# Minibinder mutations against an Activator of Hsp90 ATPase homologue

The target is the Activator of Hsp90 ATPase homologue 1/2-like C-terminal domain-containing protein from Bacillales.

Target sequence: MLAVVQQVGNETIVKFERKLKHSVEKVWSYLTDNDKLPQWFPELRVEDLRQGGKITFDLGDGTYEDIEILDYKEFAVLEYTWGEDRVRFELYPDPEGCRLVLIERITNVTDHTPKDIAGWDVCLDVIEALLGGKTIEARKDVWKVKYEQYVQLFSDL

Starting binder: MRRRRRRFSEEERELRRELRERLRARAARGHHHHHSDRDVIKEIMMYFMMYSMGFGYDAILALLFQ

Here is the predicted structure of the unmutated complex.
């Protein structure tokens, strides 16, 4: 299911929702635990898990970009910077497990925006697969399908 | 058996360095086109995200420098 896109004032809000058959605690560990987070996003590492804390993005050449944690509530909310934008994870208990919400708040939509959104969509697919003890092969093929869908979605705004 | 830290091969590290340098160089040439530093950072992170999904260096260059 594609994200919902809504324009609010001068920002564009992209909201993903996934119903996961796993506990909030297990899902949260894939967002915050350095043994699990790199399985779906290899470059990311939590350095200081708190509001005002830090995640690093490994550029692969011995240098890193700092990502600021903007909001944090254990087992519920993790929000951090994503360039000039921000991404926010929210977890809600559900009778069948956990409802995960991912929100990107975008200041300026560009030609790269559908690529970024398709990337986050694939990341959520990978997280769900990992929670179930599986993996996703041919991730770039999955991304390409989603990318074309998001190009169309953003052209219709 | 628990990984303490992600390691990239030397070849991967060199490719990531080259890609980052090209992205920054493109942004430097385009700063007269109203690019912000944070636009560049997000673009870099997005393209490394794509690299981790299995895109080859040539495919990423085609997407970036068209």
């Amino acid at each position: 299911m594609l994200a919902v896109v809504q324009q609010v004032g001068n920002e564009t809000i992209v909201k993903f929702e996934r119903k996961l058959k796993h506990s909030v605690e297990k899902v949260w560990s894939y967002l915050t635990d350095n043994d699990k987070l790199p399985q779906w996003f290899p470059e990311l590492r939590v350095e200081d898990l708190r509001q005002g804390g830090k995640i690093t993005f490994d550029l692969g050449d011995g240098t890193y970009e700092d990502i600021e944690i903007l909001d944090y509530k254990e087992f519920a909310v993790l929000e951090y910077t994503w360039g000039e934008d921000r991404v926010r994870f929210e977890l809600y208990p559900d009778p069948e497990g956990c409802r995960l919400v991912l929100i990107e708040r975008i200041t300026n939509v560009t030609d790269h925006t559908p690529k970024d959104i398709a990337g986050w969509d694939v990341c959520l697919d990978v997280i769900e697969a990992l929670l179930g003890g599986k993996t996703i092969e041919a991730r770039k093929d999955v991304w390409k399908v989603k990318y074309e869908q998001y190009v169309q979605l953003f052209s219709d705004l | 058996m628990r990984r303490r830290r992600r390691r990239f091969s030397e070849e991967e590290r060199e490719l990531r360095r080259e890609l980052r340098e090209r992205l920054r160089a493109r942004a430097a040439r385009g700063h007269h086109h109203h690019h912000s530093d944070r636009d560049v950072i997000k673009e870099i992170m997005m393209y490394f995200m794509m690299y981790s999904m299995g895109f080859g260096y040539d495919a990423i260059l085609a997407l970036l420098f068209q």

All structures and binding outcomes here are computed, and none has been tested experimentally.

## E43W

Does the E43W variant grip the target more tightly than the baseline, the best design so far?

Prediction: Seemingly not; its grip stays similar.

Tryptophan rests against target His112, as glutamate did. Trading a charge for a large ring brings no evident benefit, so the starting binder remains the baseline.

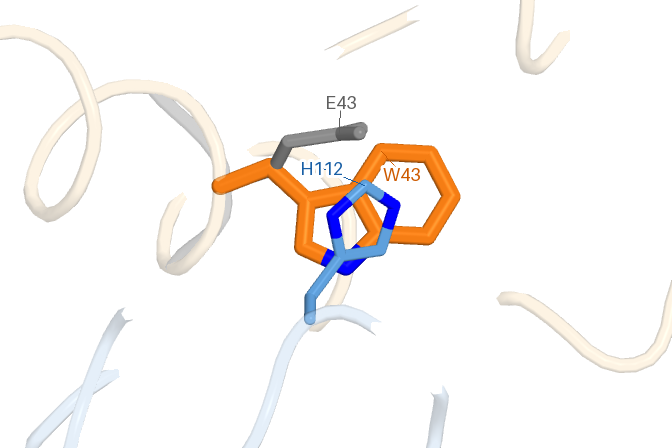
E43W beside target His112, with the old side chain gray, the new one orange and target residues blue. Throughout, dashed lines are the polar contacts of just the one model drawn; a bond that most other predictions lack is treated as absent in the text.

## R3K, F48Q and M53F

Which direction does binding move with R3K, F48Q and M53F?

Prediction: It stays roughly flat.

Binder position 3 loses its faint touch on the target. Gln48 keeps phenylalanine's contacts with target Phe57 and Leu59 and hydrogen-bonds to the Asp58 backbone. Phe53 adds target Cys123 to methionine's contacts. Gains and losses may cancel, and none of these mutations is kept.

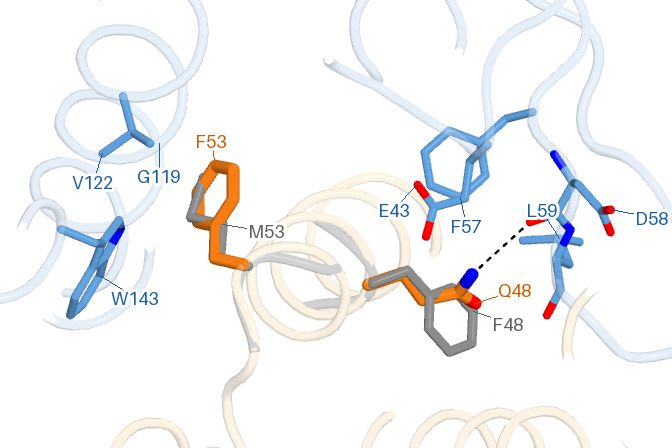
M53F and F48Q with target residues including Phe57, Leu59, Val122 and Trp143.

## R38H, M50F and F55V

What is the expected effect of R38H, M50F and F55V?

Prediction: They should diminish binding.

In the baseline, Arg38 meets target Gly83 and Glu84, while Met50 and Phe55 lie against target Trp143. Reshaping that hydrophobic cover may be costly, but the variant cannot be placed reliably and no single mutation can be blamed. It is dropped.

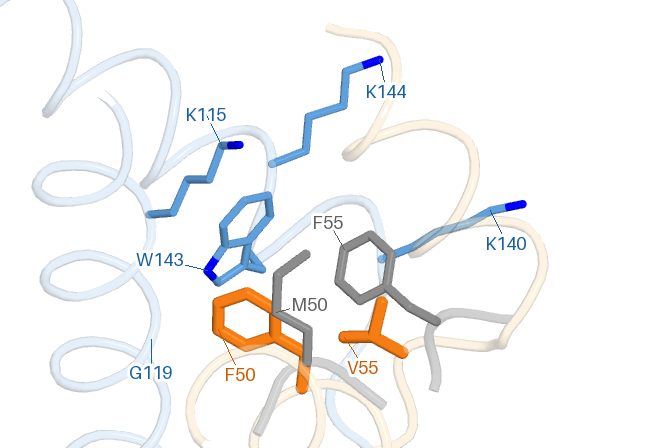
F55V and M50F with target Lys115, Lys140, Trp143 and Lys144.

## F48L

Would F48L be a gain or a loss for binding?

Prediction: Neither one.

Leucine touches target Phe57 and Leu59, as phenylalanine and glutamine do, suggesting that this patch needs no aromatic partner. The baseline keeps Phe48.

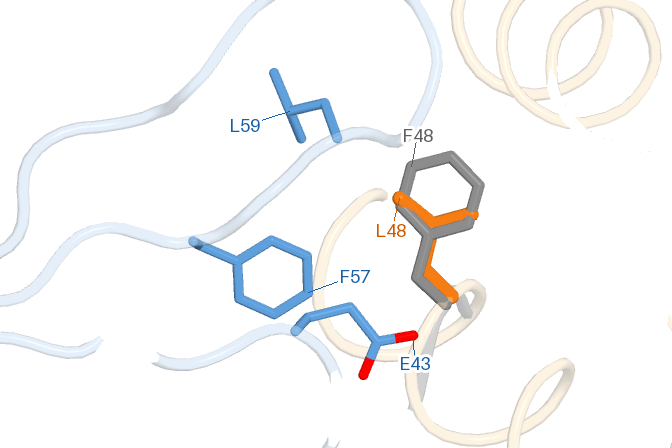
F48L with target Glu43, Phe57 and Leu59.

## R20K

Is R20K an upgrade over the baseline for binding?

Prediction: Yes, it's an upgrade.

On the binder's first helix, lysine preserves arginine's salt bridge to target Asp61 and exchanges packing on Leu59 for a hydrogen bond to Thr63. Its compact charged tip may suit this polar spot better. Binder Ser52 also gains a hydrogen bond to target Glu43, while binder Arg38 loses one to Gly83. R20K joins the baseline.

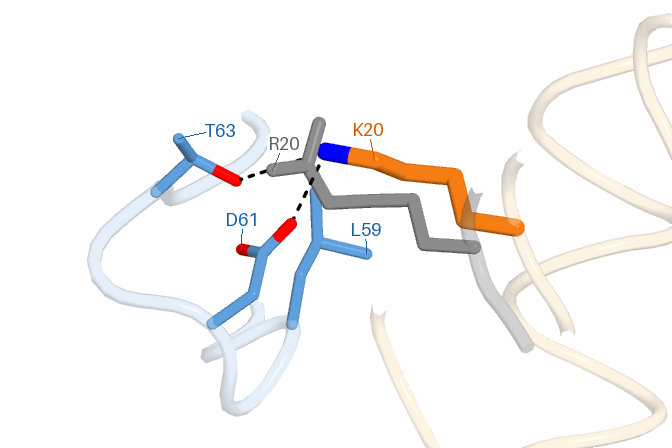
R20K with target Leu59, Asp61 and Thr63.

## I44V

Does I44V damage binding to the target?

Prediction: It does; binding suffers.

Both isoleucine and the slightly smaller valine only graze target Leu59, so the contacts do not explain the loss. Ile44 stays.

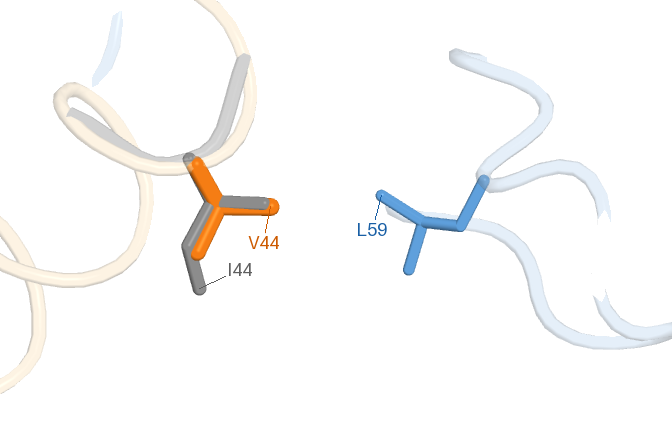
I44V beside target Leu59.

## R4S

Does the R4S variant hold the target more tightly?

Prediction: Seemingly not; its grip is much the same.

Arg4, in the binder's opening loop, has no lasting target contact. Ser4 forms a backbone hydrogen bond with target Arg45, but a bond from a probably flexible tail may be worth little. The baseline is unchanged.

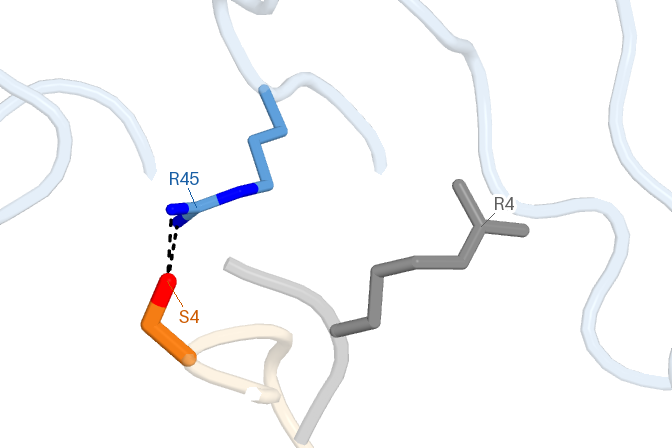
R4S near target Arg45, with the old binder laid onto the new pose.

## R3Q

Which way does binding move with R3Q?

Prediction: Nowhere; it stays about level.

Neither arginine nor glutamine settles against the target here, so this charge appears dispensable. The mutation is not kept.

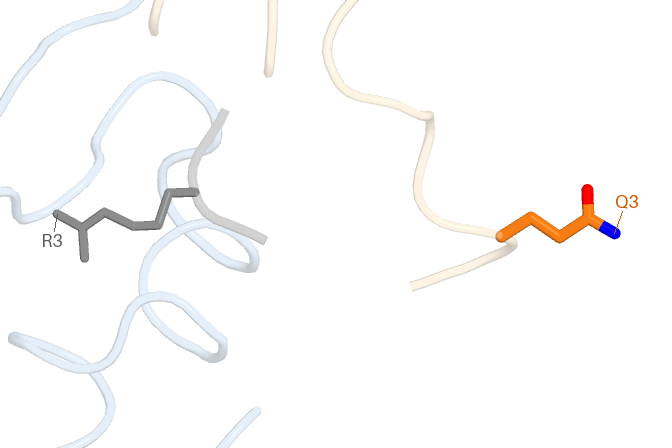
R3Q, with the old binder laid onto the new pose and no target residue near enough to draw.

## F8Y, R38K and E43L

What effect should F8Y, R38K and E43L have?

Prediction: They are expected to enhance binding.

Tyr8 keeps phenylalanine's contact with target Gly60 but loses Asp58. Lys38, like arginine, lies against target Gly83 and Glu84. Leu43 still packs against target His112, without glutamate's hydrogen bond. Removing a negative charge near an acidic surface might help, yet E43W did that without benefit. The credit cannot be divided, and all three enter the baseline.

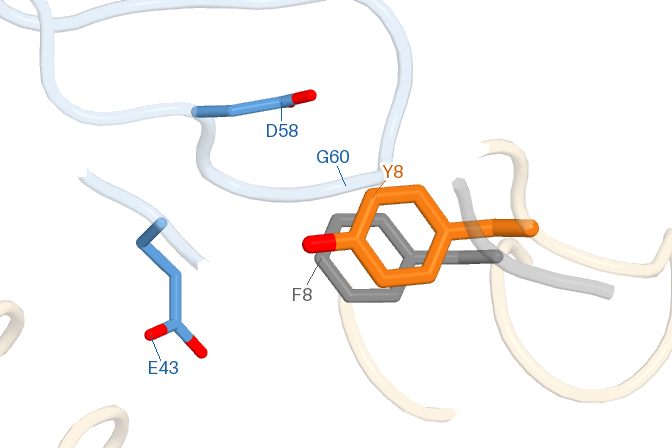
F8Y with target Glu43, Asp58 and Gly60.

## M53L

Would M53L be a gain or a loss?

Prediction: A gain.

At the end of the binder's second helix, leucine retains packing with target Val122 and Trp143 and the backbone hydrogen bond to Lys140, but gives up Gly119 and Arg139. Binder Ile44 also settles against target Leu59. Methionine and phenylalanine both reach more widely, so a compact hydrophobic fit may matter more than reach. M53L is carried forward.

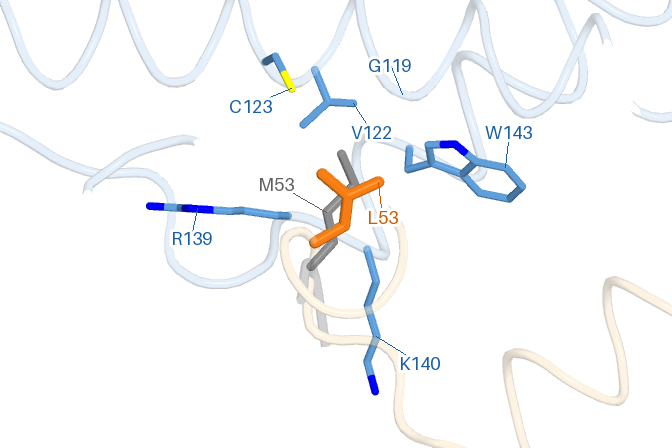
M53L with target residues including Val122, Lys140 and Trp143.

## M49F

Is M49F an upgrade over the baseline?

Prediction: No, it's a downgrade.

Met49 nestles among target Phe41, Trp82 and Gly119. Phenylalanine loses Trp82 and reaches Cys123 instead, while binder Leu53 leaves target Val122 and binder Ile44 leaves target Leu59. The rigid ring may shift the helix where flexible methionine adapts. Met49 stays.

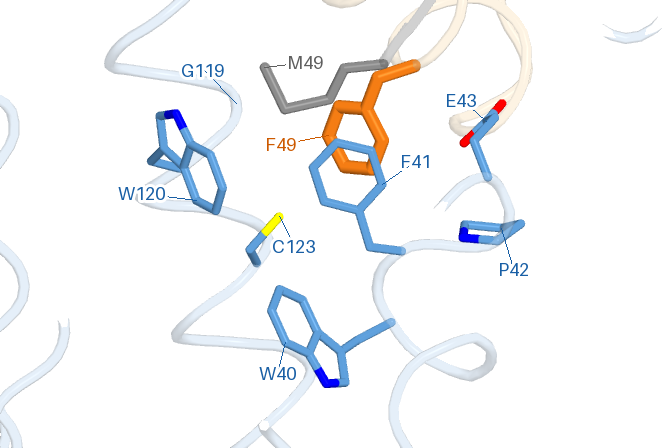
M49F with target residues including Phe41, Gly119 and Cys123.

## R13E

Does R13E harm binding?

Prediction: It does; binding weakens.

Both side chains merely brush the target loop around Gly60 and Asp61. Reversing the charge near that aspartate plausibly turns attraction into repulsion, even without close contact. Arg13 is retained.

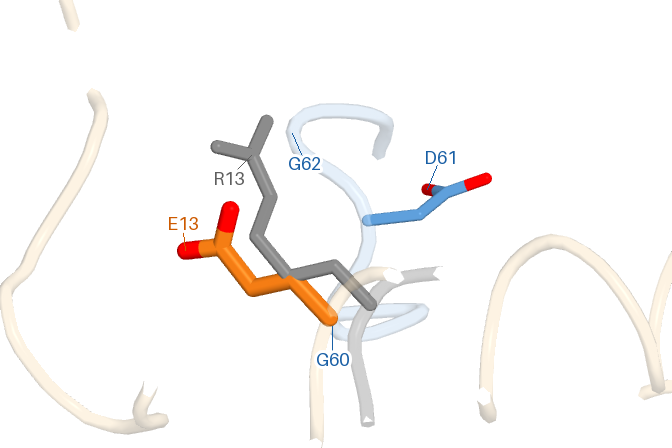
R13E with target Gly60, Asp61 and Gly62.

## A59E

Does the A59E variant grip the target more tightly?

Prediction: Seemingly not; its hold is similar.

Ala59, on the binder's third helix, has no persistent target contact, whereas glutamate forms a salt bridge with target Lys140. Such a pair may barely repay the water it displaces. The baseline keeps alanine.

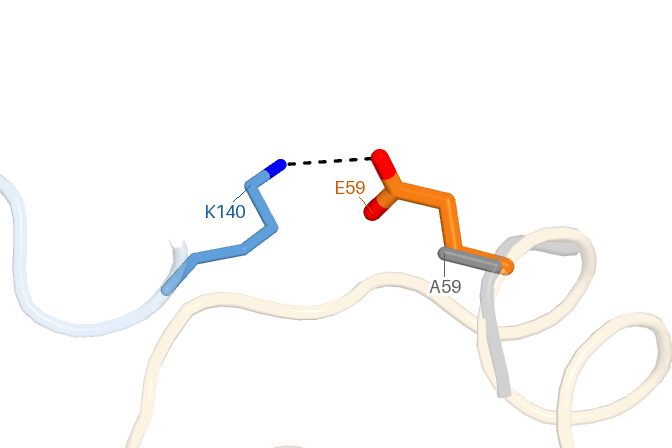
A59E beside target Lys140.

## R5Y, H32K and M49F

Which direction does binding take with R5Y, H32K and M49F?

Prediction: Sharply downward.

Tyr5 removes a positive charge near target Arg45 but only skims Pro38. Binder position 32 stays clear of the target. Phe49 again trades target Trp82 for Cys123. The drop exceeds that of M49F alone, suggesting an added cost from the loop mutations that their contacts do not explain. None is kept.

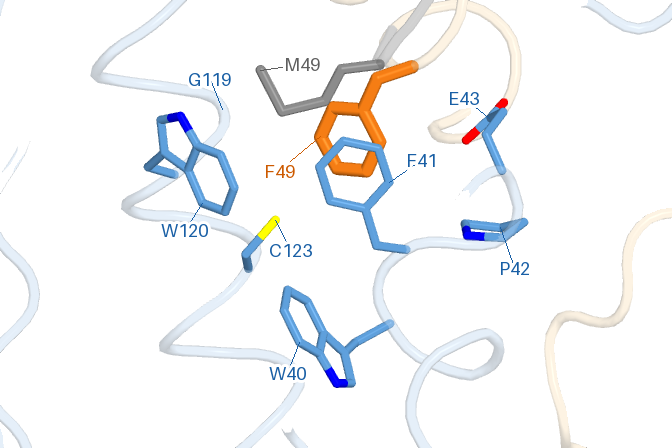
M49F with target residues including Phe41, Gly119 and Cys123.

## R5V, Y8T and M46Y

What is the expected effect of R5V, Y8T and M46Y?

Prediction: They should greatly diminish binding.

In the baseline, Arg5 sits near target Arg45, Tyr8 covers Gly60, and Met46 fits against His112 and Asp116. Tyrosine may crowd that last site, but no dependable pose emerges and the three effects cannot be separated. The baseline stands.

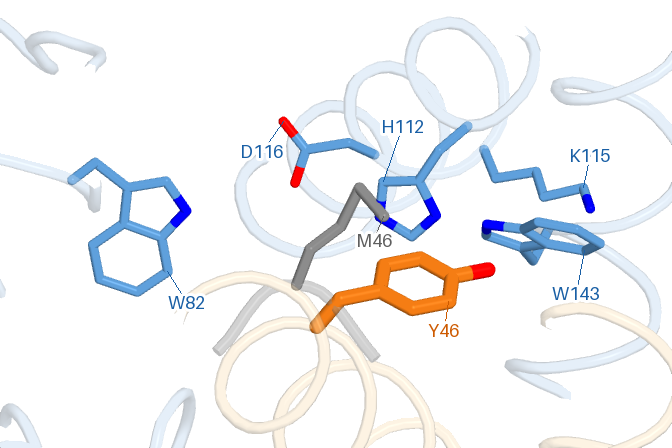
M46Y with target residues including Trp82, His112 and Asp116.

## K42R

Would K42R be a gain or a loss?

Prediction: Neither.

Lys42 packs against target Trp82 and forms salt bridges with Asp85, Glu104 and Asp116. Arginine keeps only Asp85 of these, adding a bridge to Glu84 and a hydrogen bond to the Asn108 backbone. This acidic cluster seems to accept either positive side chain. Lysine stays.

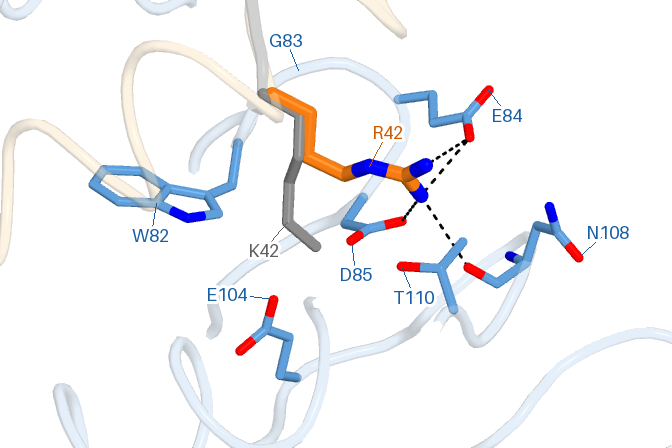
K42R with target residues including Glu84, Asp85, Glu104 and Asn108.

## L63M

Is L63M an upgrade for binding?

Prediction: No, it's a step down.

Leu63, on the binder's third helix, rests on target Trp143. Methionine leaves that ring and only grazes Lys115, while binder Gln66 loses its hydrogen bond to target Tyr147. Branched leucine probably supports this edge better, and it is retained.

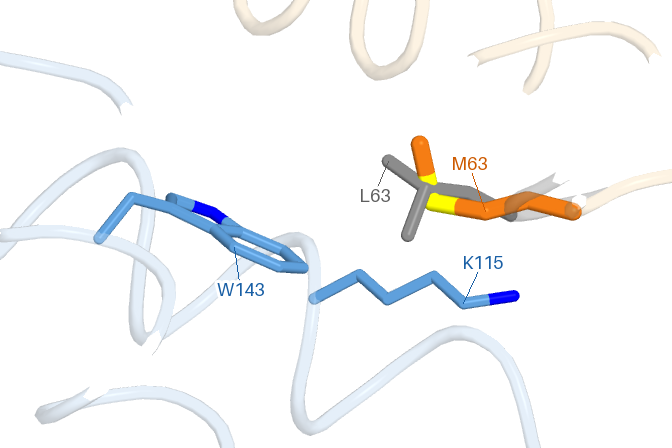
L63M with target Lys115 and Trp143.

## M46L

Does M46L damage binding?

Prediction: It does, severely.

Leucine keeps methionine's contacts with target His112 and Asp116 and adds Lys115. However, hydrogen bonds from binder Tyr47 to target His112 and from binder Arg16 to the target Leu59 backbone disappear. Together with the Tyr46 variant, this suggests that the site needs a slender, unbranched chain. Met46 stays.

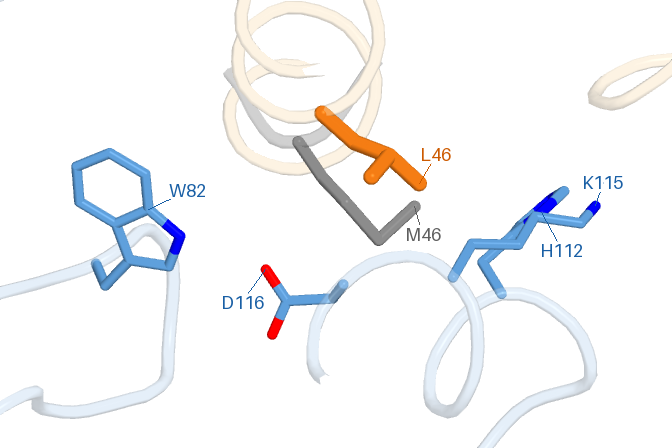
M46L with target Trp82, His112, Lys115 and Asp116.

## The final design

The best design carries F8Y, R20K, R38K, E43L and M53L. It has a confidently modelled interface and is predicted to bind far better than the starting binder.

Final binder: MRRRRRRYSEEERELRRELKERLRARAARGHHHHHSDKDVIKLIMMYFMMYSLGFGYDAILALLFQ

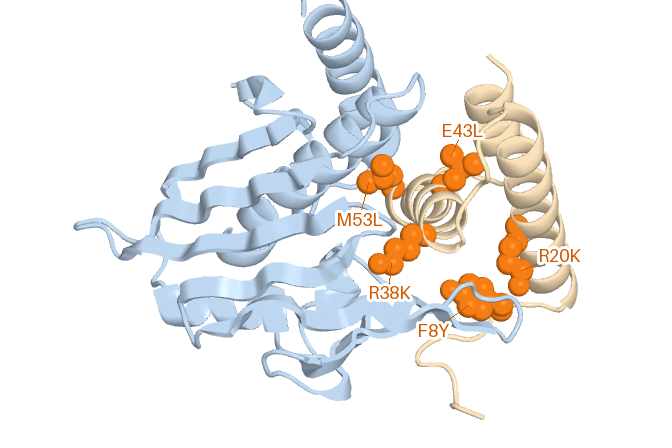
The final complex, with the target pale blue, the binder pale orange and side chains that differ from the start as orange spheres.

## What this target wants

The predictions favor a largely hydrophobic second helix at the center of the interface. It needs flexible methionines at binder position 46, against target His112 and Asp116, and at 49, against Phe41 and Trp82. Leucine suits binder positions 53 and 63 beside target Trp143, which Met50 and Phe55 also cover. Isoleucine is preferred to valine at 44, while 48 is more tolerant.

Around this core, the predictions favor positive charge facing the target's acidic residues: lysine at binder position 20, arginine at 13, and either at 42. Tyr8, Lys38 and Leu43 are supported only as a set.

They argue against rings or branching at binder position 46, phenylalanine at 49, methionine at 63 and negative charge at 13. Extra polar contacts at the edges, as at 4 and 59, bring no clear predicted gain.